The target is a TIGR01244 family phosphatase from a Hyphomicrobiaceae bacterium.

Target sequence: MAKISYITPNFAVAPQLGPEDFKELEAKGFRAIISNRPDSENGVALPARQAATMAWRHGLRFRHVPTSMDEVLDDTVVENFAEALAAVDGPVLAYCKSGTRAAILWALVAVRQQPVDCVLEALLGSGYDLAFLRDDLLAQASRGRNGVPLAALDCGGREQVAA

Starting binder: GSEDLTEEELEIRLKLFIINFLEDFRYNFDFKGGGSYEKFEKLYKEHLKKGEEFFKDHPEKKKQFEKIHKEIKKLLLKVLERRLK

This is the structural model for those sequences.
């Protein structure tokens, strides 16, 4: 089983998935899988088309948002990741080679709906210090305040307690 | 060589050097039972050397890179320590 790193209860990252991982991801309560790993990248063991088939066999939504390392801060891939999150429901797992690109893309999109410090704190708790990207996060935050709230973007992961 | 890059391009390159270090750490140290302080120090120094060479003609950016790279090292050491316990 690929090692899963929960950023929040609603969003996790992982290294490259194998075919055997999808049953366990369903059992863990994930509803959607996003791959950020380009099929052209060296060492890809499970191309996106095959990953999509495995996900669908286990009742999981699947989206491919290929992101090379050189692209990870580009507005185009960030918007593609935002669109993928908006198109899926429930807890999400995103993967690439190591999970790092997925975590960065999540941060860049999450700050559109959540305070930057809340997002940075969630990432730090999972072992990602992305404070050096604060300017990029602030730029994204200024763009996205008019979107529908998504549970996958919640930096705290807490359910609303009845008043 | 970084000599033809704008300040904005240099900033992006600095961030990408740090991101590559983060990715290599996760990739190499996600292996159960595979991590060591010696392997981590080697990885840290390899990425440091790459960035220092890239920024050799931009002393202020080189210093900025070195500072951030070292700060990232401190967090990654804590992650590694938890794995080795």
């Amino acid at each position: 089983m690929a090692k899963i790193s929960y950023i929040t209860p609603n969003f996790a990252v992982a290294p490259q998935l194998g075919p055997e991982d999808f049953k366990e991801l369903e059992a863990k309560g994930f509803r959607a899988i996003i791959s950020n790993r380009p099929d052209s990248e060296n060492g890809v063991a499970l191309p996106a088309r095959q990953a999509a088939t495995m996900a669908w066999r286990h009742g999981l939504r699947f989206r491919h948002v290929p992101t090379s390392m050189d692209e990870v801060l580009d507005d185009t891939v960030v918007e593609n990741f935002a669109e993928a999150l908006a198109a899926v429901d429930g807890p999400v797992l995103a993967y690439c080679k190591s999970g790092t690109r997925a975590a960065i893309l999540w941060a860049l999109v999450a700050v559109r709906q959540q305070p930057v410090d809340c997002v940075l704190e969630a990432l730090l708790g999972s072992g990602y210090d992305l404070a050096f990207l604060r300017d990029d996060l602030l730029a994204q935050a200024s763009r996205g305040r008019n979107g529908v709230p998504l549970a996958a973007l919640d930096c705290g992961g807490r359910e609303q307690v009845a008043a | 060589g970084s000599e033809d890059l704008t300040e904005e391009e240099l900033e992006i390159r600095l961030k990408l050097f740090i991101i590559n270090f983060l990715e290599d750490f996760r990739y190499n140290f996600d292996f159960k039972g595979g991590g060591s302080y010696e392997k981590f120090e080697k990885l840290y120094k390899e990425h440091l050397k790459k960035g220092e060479e890239f920024f050799k003609d931009h002393p202020e950016k080189k210093k900025q890179f070195e500072k951030i790279h070292k700060e990232i090292k401190k967090l990654l050491l804590k992650v590694l320590e938890r794995r080795l316990k």

Every structure and outcome here is a computed prediction, untested by experiment.

Q: The binder's Lys15, in helix 1, lies against the target's Leu73, Phe132 and Leu133 and forms a salt bridge with Asp136. How does Lys15→Tyr compare with the reference, the best design so far and at present the starting one?

A: It is a large predicted loss, and the mutant cannot be placed confidently on the target. Lysine probably suits this spot because its carbon chain covers nonpolar residues while its charged tip reaches the aspartate.

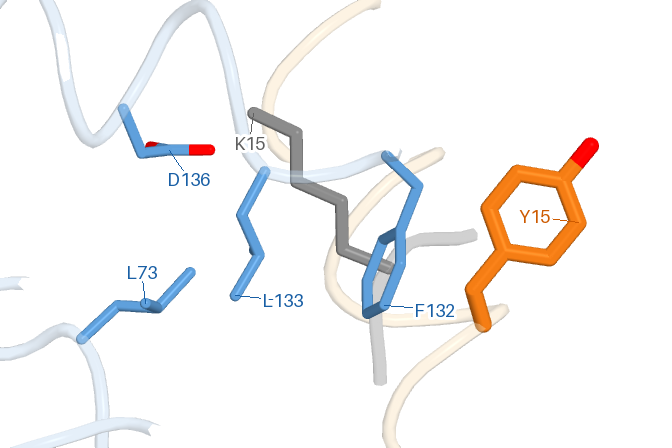
Lys15→Tyr beside Leu73, Phe132, Leu133 and Asp136, with the old side chain gray, the new one orange and target residues blue. The close-ups each come from a single predicted structure, whose polar contacts are dashed; a bond that most other predictions lack is treated as absent in the text.

Q: Glu23, also in helix 1, touches the target's Met69, Lys97 and Thr100 and pairs with Arg101. What does Glu23→Phe do?

A: A large predicted loss follows, with no reliable binding arrangement. A bulky nonpolar ring is probably a poor match for this polar, positively charged patch.

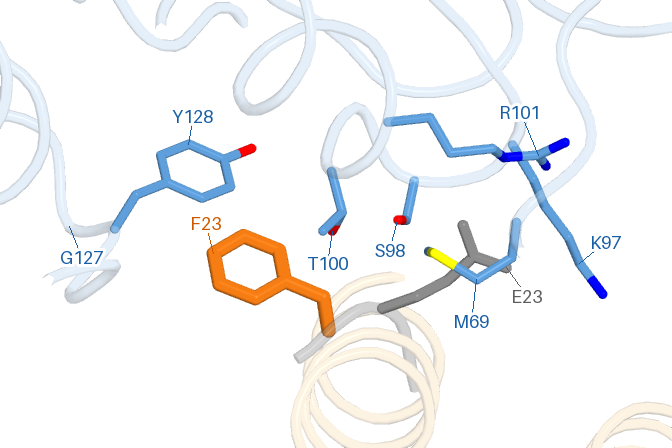
Glu23→Phe near the target's Met69, Lys97, Thr100 and Arg101.

Q: In helix 1, Ile18 rests on the target's Phe132, and Ile19 nestles among Met69, Val72, Leu73, Ile104 and Phe132. What comes of Ile18→Thr with Ile19→Val?

A: The pair gives a predicted loss. Thr18 still touches Phe132, but Val19 no longer reaches Val72 or Leu73. Smaller side chains likely bury less nonpolar surface, though either mutation could be responsible.

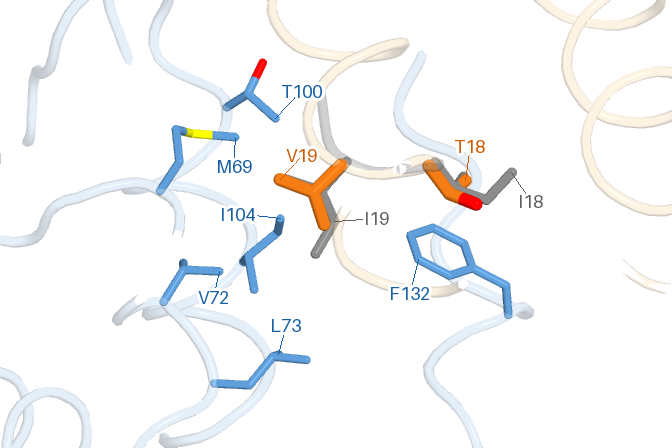
Ile18→Thr and Ile19→Val against the target's Met69, Val72, Leu73, Ile104 and Phe132.

Q: Ile68, in helix 3, joins Ile18 on the target's Phe132. How does Ile18→Glu with Ile68→Val fare?

A: The predicted loss is large. The binder sits differently, and neither new residue keeps a steady hold on the target. Adding a charge on one side of Phe132 and shortening a side chain on another may together undo the packing around it.

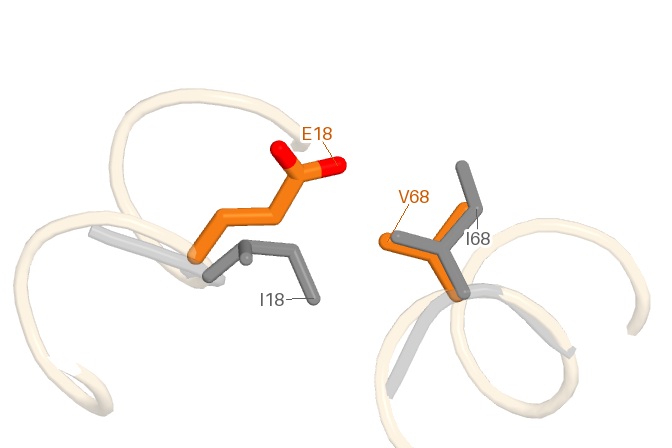
Ile18→Glu and Ile68→Val, with the old binder overlaid on the new pose and no target residue near enough to draw.

Q: Lys15 offers both a carbon chain to the target's Leu73, Phe132 and Leu133 and a charge to Asp136. What happens with Lys15→Met?

A: This too is a large predicted loss. Met15 touches only Phe132, and the binder shifts, picking up contacts elsewhere but pulling Ile18 off Phe132 and Ile19 off Met69 and Leu73. Methionine resembles lysine in shape, so the missing charge is the likely cause.

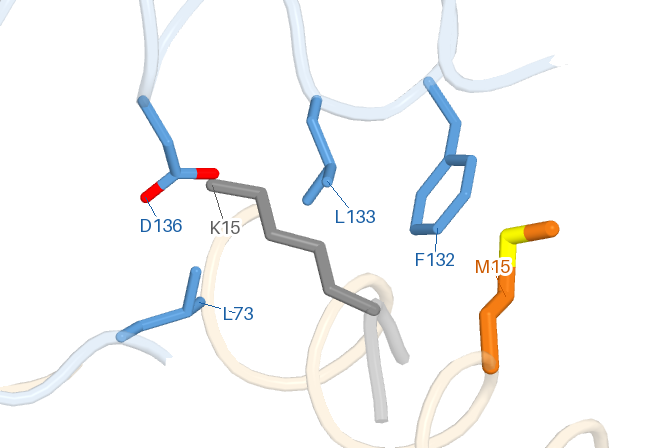
Lys15→Met beside the target's Leu73, Phe132, Leu133 and Asp136.

Q: Ile19 sits in the target's nonpolar patch around Met69, Ile104 and Phe132, while Asp30, further along helix 1, only grazes Lys3. What about Ile19→Lys with Asp30→Ser?

A: The mutant shows a large predicted loss and finds no convincing placement. Burying a charge at position 19 is the more plausible cause, although the mutations are not separated.

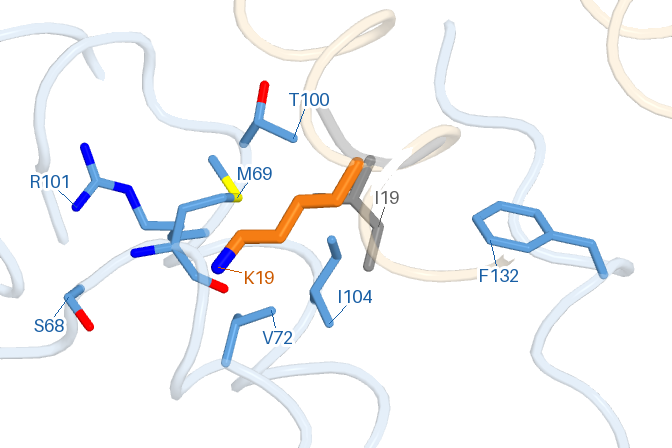
Ile19→Lys overlaid on the reference pose, near the target's Met69, Val72, Ile104 and Phe132.

Q: Lys15 and Glu23 form salt bridges with the target's Asp136 and Arg101, respectively. What is the effect of Lys15→Asn with Glu23→Ala?

A: It is a large predicted loss, with the binder's position left uncertain. Both replacements are short and neutral, so lost charge and lost reach could each contribute.

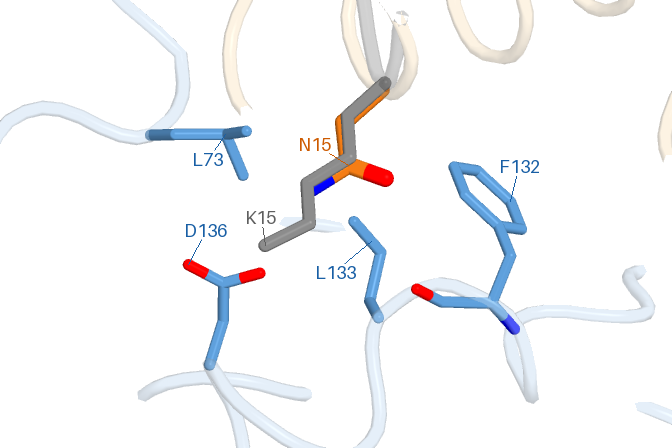
Lys15→Asn overlaid on the reference pose, near the target's Leu73, Phe132, Leu133 and Asp136.

Q: Leu16, in helix 1, leans on the target's Leu73. How does Leu16→Lys do?

A: It brings a predicted gain and becomes the reference. Lys16 lies along Asp70 and hydrogen bonds to its backbone. Elsewhere, the binder's Asp30 settles against Lys3 and its Leu75 against Gly127. A long, positive side chain seems to suit this acidic edge of the nonpolar patch.

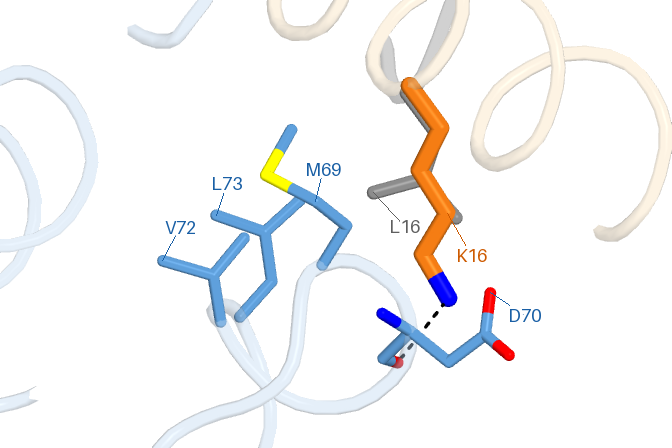
Leu16→Lys near the target's Met69, Asp70, Val72 and Leu73.

Q: In the new reference, Phe31 of helix 1 touches Pro15 and Gln16 in a target loop. What does Phe31→Val change?

A: The prediction is essentially unchanged, and the reference keeps Phe31. Val31 holds Pro15 but lets go of Gln16, suggesting that the ring's extra reach adds little.

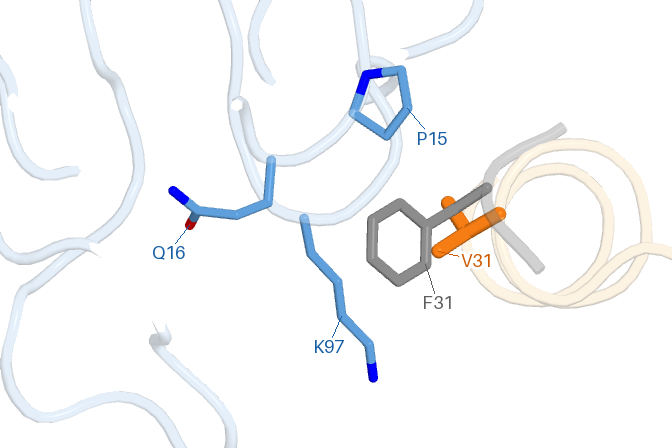
Phe31→Val beside the target's Pro15, Gln16 and Lys97.

Q: In helix 1, Asn20 brushes the target's Met69, while Arg26 lies on Tyr128 and hydrogen bonds to the backbone of Ser126 and Gly127. How does Asn20→Phe with Arg26→Ile fare?

A: A large predicted loss results. Phe20 meets Met69 and Ile26 meets Ser98 and Tyr128, but the backbone bonds disappear and the binder's Leu75 leaves Gly127. The new packing may not repay those bonds, though Phe20 could also be at fault.

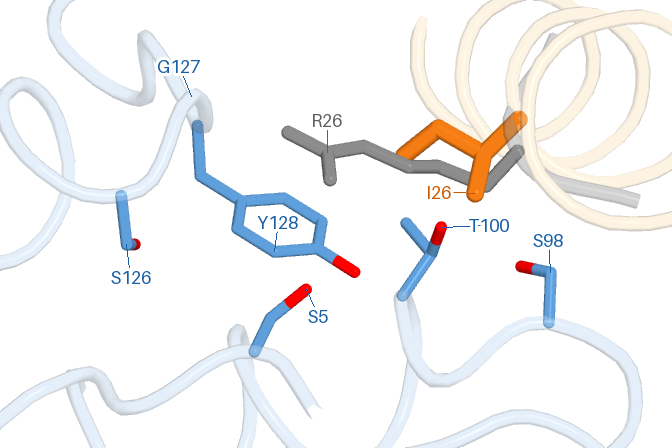
Arg26→Ile near the target's Ser98, Ser126, Gly127 and Tyr128.

Q: Lys15 now pairs with both Asp135 and Asp136 of the target, and Glu23 still pairs with Arg101. What follows from Lys15→Tyr with Glu23→Leu?

A: The result is a large predicted loss, with no dependable pose. Tyr15 alone did as much to the starting design, so this says little about Leu23.

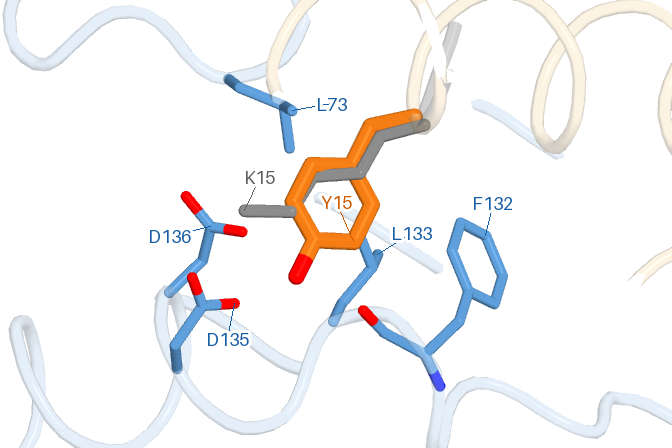
Lys15→Tyr overlaid on the reference pose, near the target's Leu73, Phe132, Leu133, Asp135 and Asp136.

Q: In helix 3, Ile72 touches the target's Asp129, and Arg83 sits near the similarly charged Lys3. What do Ile72→Val and Arg83→Ala do together?

A: They produce a predicted loss, and neither new residue stays in contact with the target. Any relief from charge repulsion is perhaps outweighed by the lost packing at position 72, but the two effects cannot be told apart.

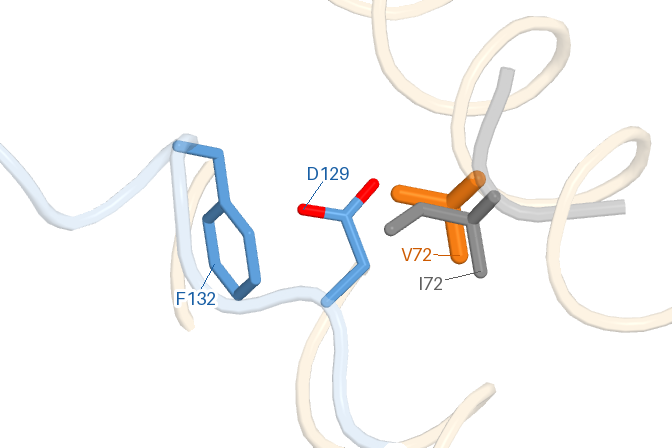
Ile72→Val near the target's Asp129 and Phe132.

Q: Lys15 pairs with the target's Asp135 and Asp136, and Lys16 bonds to the backbone of Asp70. How does Lys15→His with Lys16→Leu turn out?

A: The mutant takes a large predicted loss. His15 touches Phe132 and Leu133 and hydrogen bonds to Asp136, but forms no salt bridge. Leu16 touches Asp70 and Leu73 without the backbone bond, and the binder's Arg26 loses its bond to Ser126. Mostly neutral histidine is probably a weak substitute for lysine, though undoing the earlier gain at position 16 likely contributes.

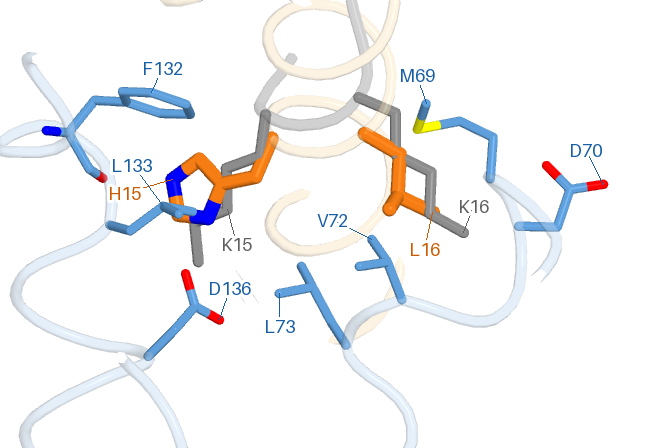
Lys15→His and Lys16→Leu near the target's Asp70, Leu73, Phe132, Leu133 and Asp136.

Q: Leu22, in helix 1, touches the target's Phe132, and Leu75, in helix 3, covers Leu124, Gly127, Tyr128 and Asp129. What comes of Leu22→Ile with Leu75→Phe?

A: This is a predicted gain, and both mutations enter the reference. Ile22 reaches Thr100 and Tyr128 as well as Phe132, while Phe75 keeps the leucine's partners. The binder's Ile72 also meets Phe132, although Arg26 gives up its bond to Ser126. Fuller packing around this target loop is a likely reason, with neither mutation credited alone.

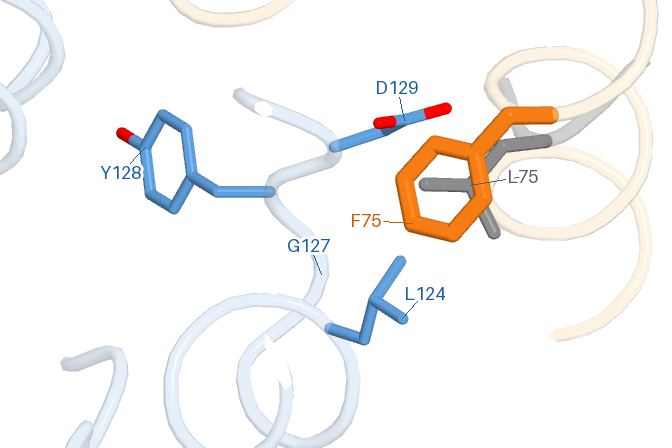
Leu75→Phe against the target's Leu124, Gly127, Tyr128 and Asp129.

Q: Glu23 touches the target's Met69 and Lys97 and forms a salt bridge with Arg101. What does Glu23→Asp do?

A: There is no appreciable predicted change, so Glu23 stays. Asp23 lacks the salt bridge but hydrogen bonds to Ser98 and touches Met69 and Thr100. The site apparently accepts either acid, and the Arg101 pairing itself seems replaceable.

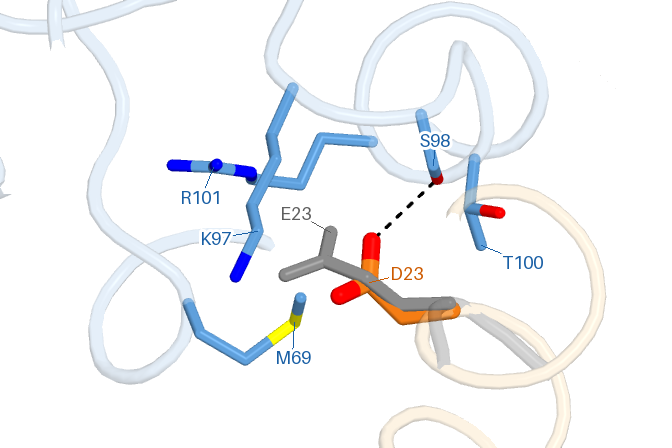
Glu23→Asp near the target's Met69, Lys97, Ser98, Thr100 and Arg101.

Q: Glu23 pairs with the target's Arg101, whereas Lys45, in helix 2, has no lasting target contact. How does Glu23→Asp with Lys45→Glu compare?

A: The prediction stays about level, and neither mutation is kept. Asp23 again bonds to Ser98, and Glu45 remains off the interface, which probably explains why reversing its charge matters little.

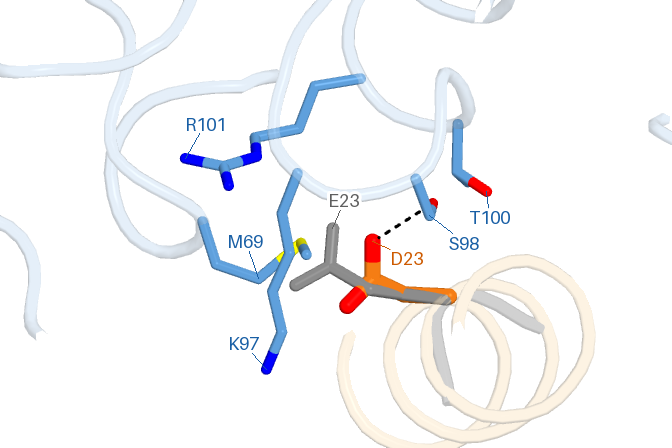
Glu23→Asp beside the target's Met69, Ser98, Thr100 and Arg101.

The best design overall carries Leu16→Lys, Leu22→Ile and Leu75→Phe. It is a large predicted gain over the start, and its interface is modelled with confidence.

Final binder: GSEDLTEEELEIRLKKFIINFIEDFRYNFDFKGGGSYEKFEKLYKEHLKKGEEFFKDHPEKKKQFEKIHKEIKKFLLKVLERRLK

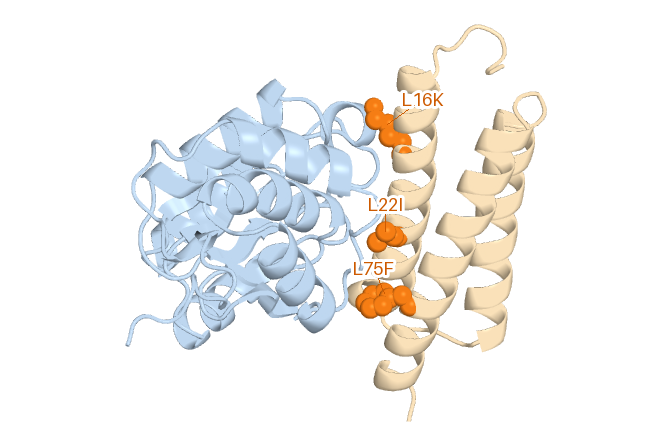
The whole final complex, with the target pale blue, the binder pale orange and the side chains that differ from the start as orange spheres.

The predictions favor a binder that surrounds the target's Phe132 with nonpolar side chains, here isoleucines at 18, 19, 22, 68 and 72. Ile19 also reaches Met69, Leu73 and Ile104, and Phe75 covers Leu124 and the loop from Gly127 to Asp129. Mutants that shrank these side chains or gave them a charge fared worse, though always with two mutations at once.

Around that core, the predictions favor lysine at binder position 15 for the target's Asp136, lysine at 16 for Asp70, and either acid at 23 for the patch around Ser98 and Arg101. Arginine at 26, bonding to the backbone of Gly127, also looks worth keeping, while positions 31 and 45 tolerate the changes tried. The clearest things to avoid are a neutral residue at 15 and a bulky nonpolar ring at 23.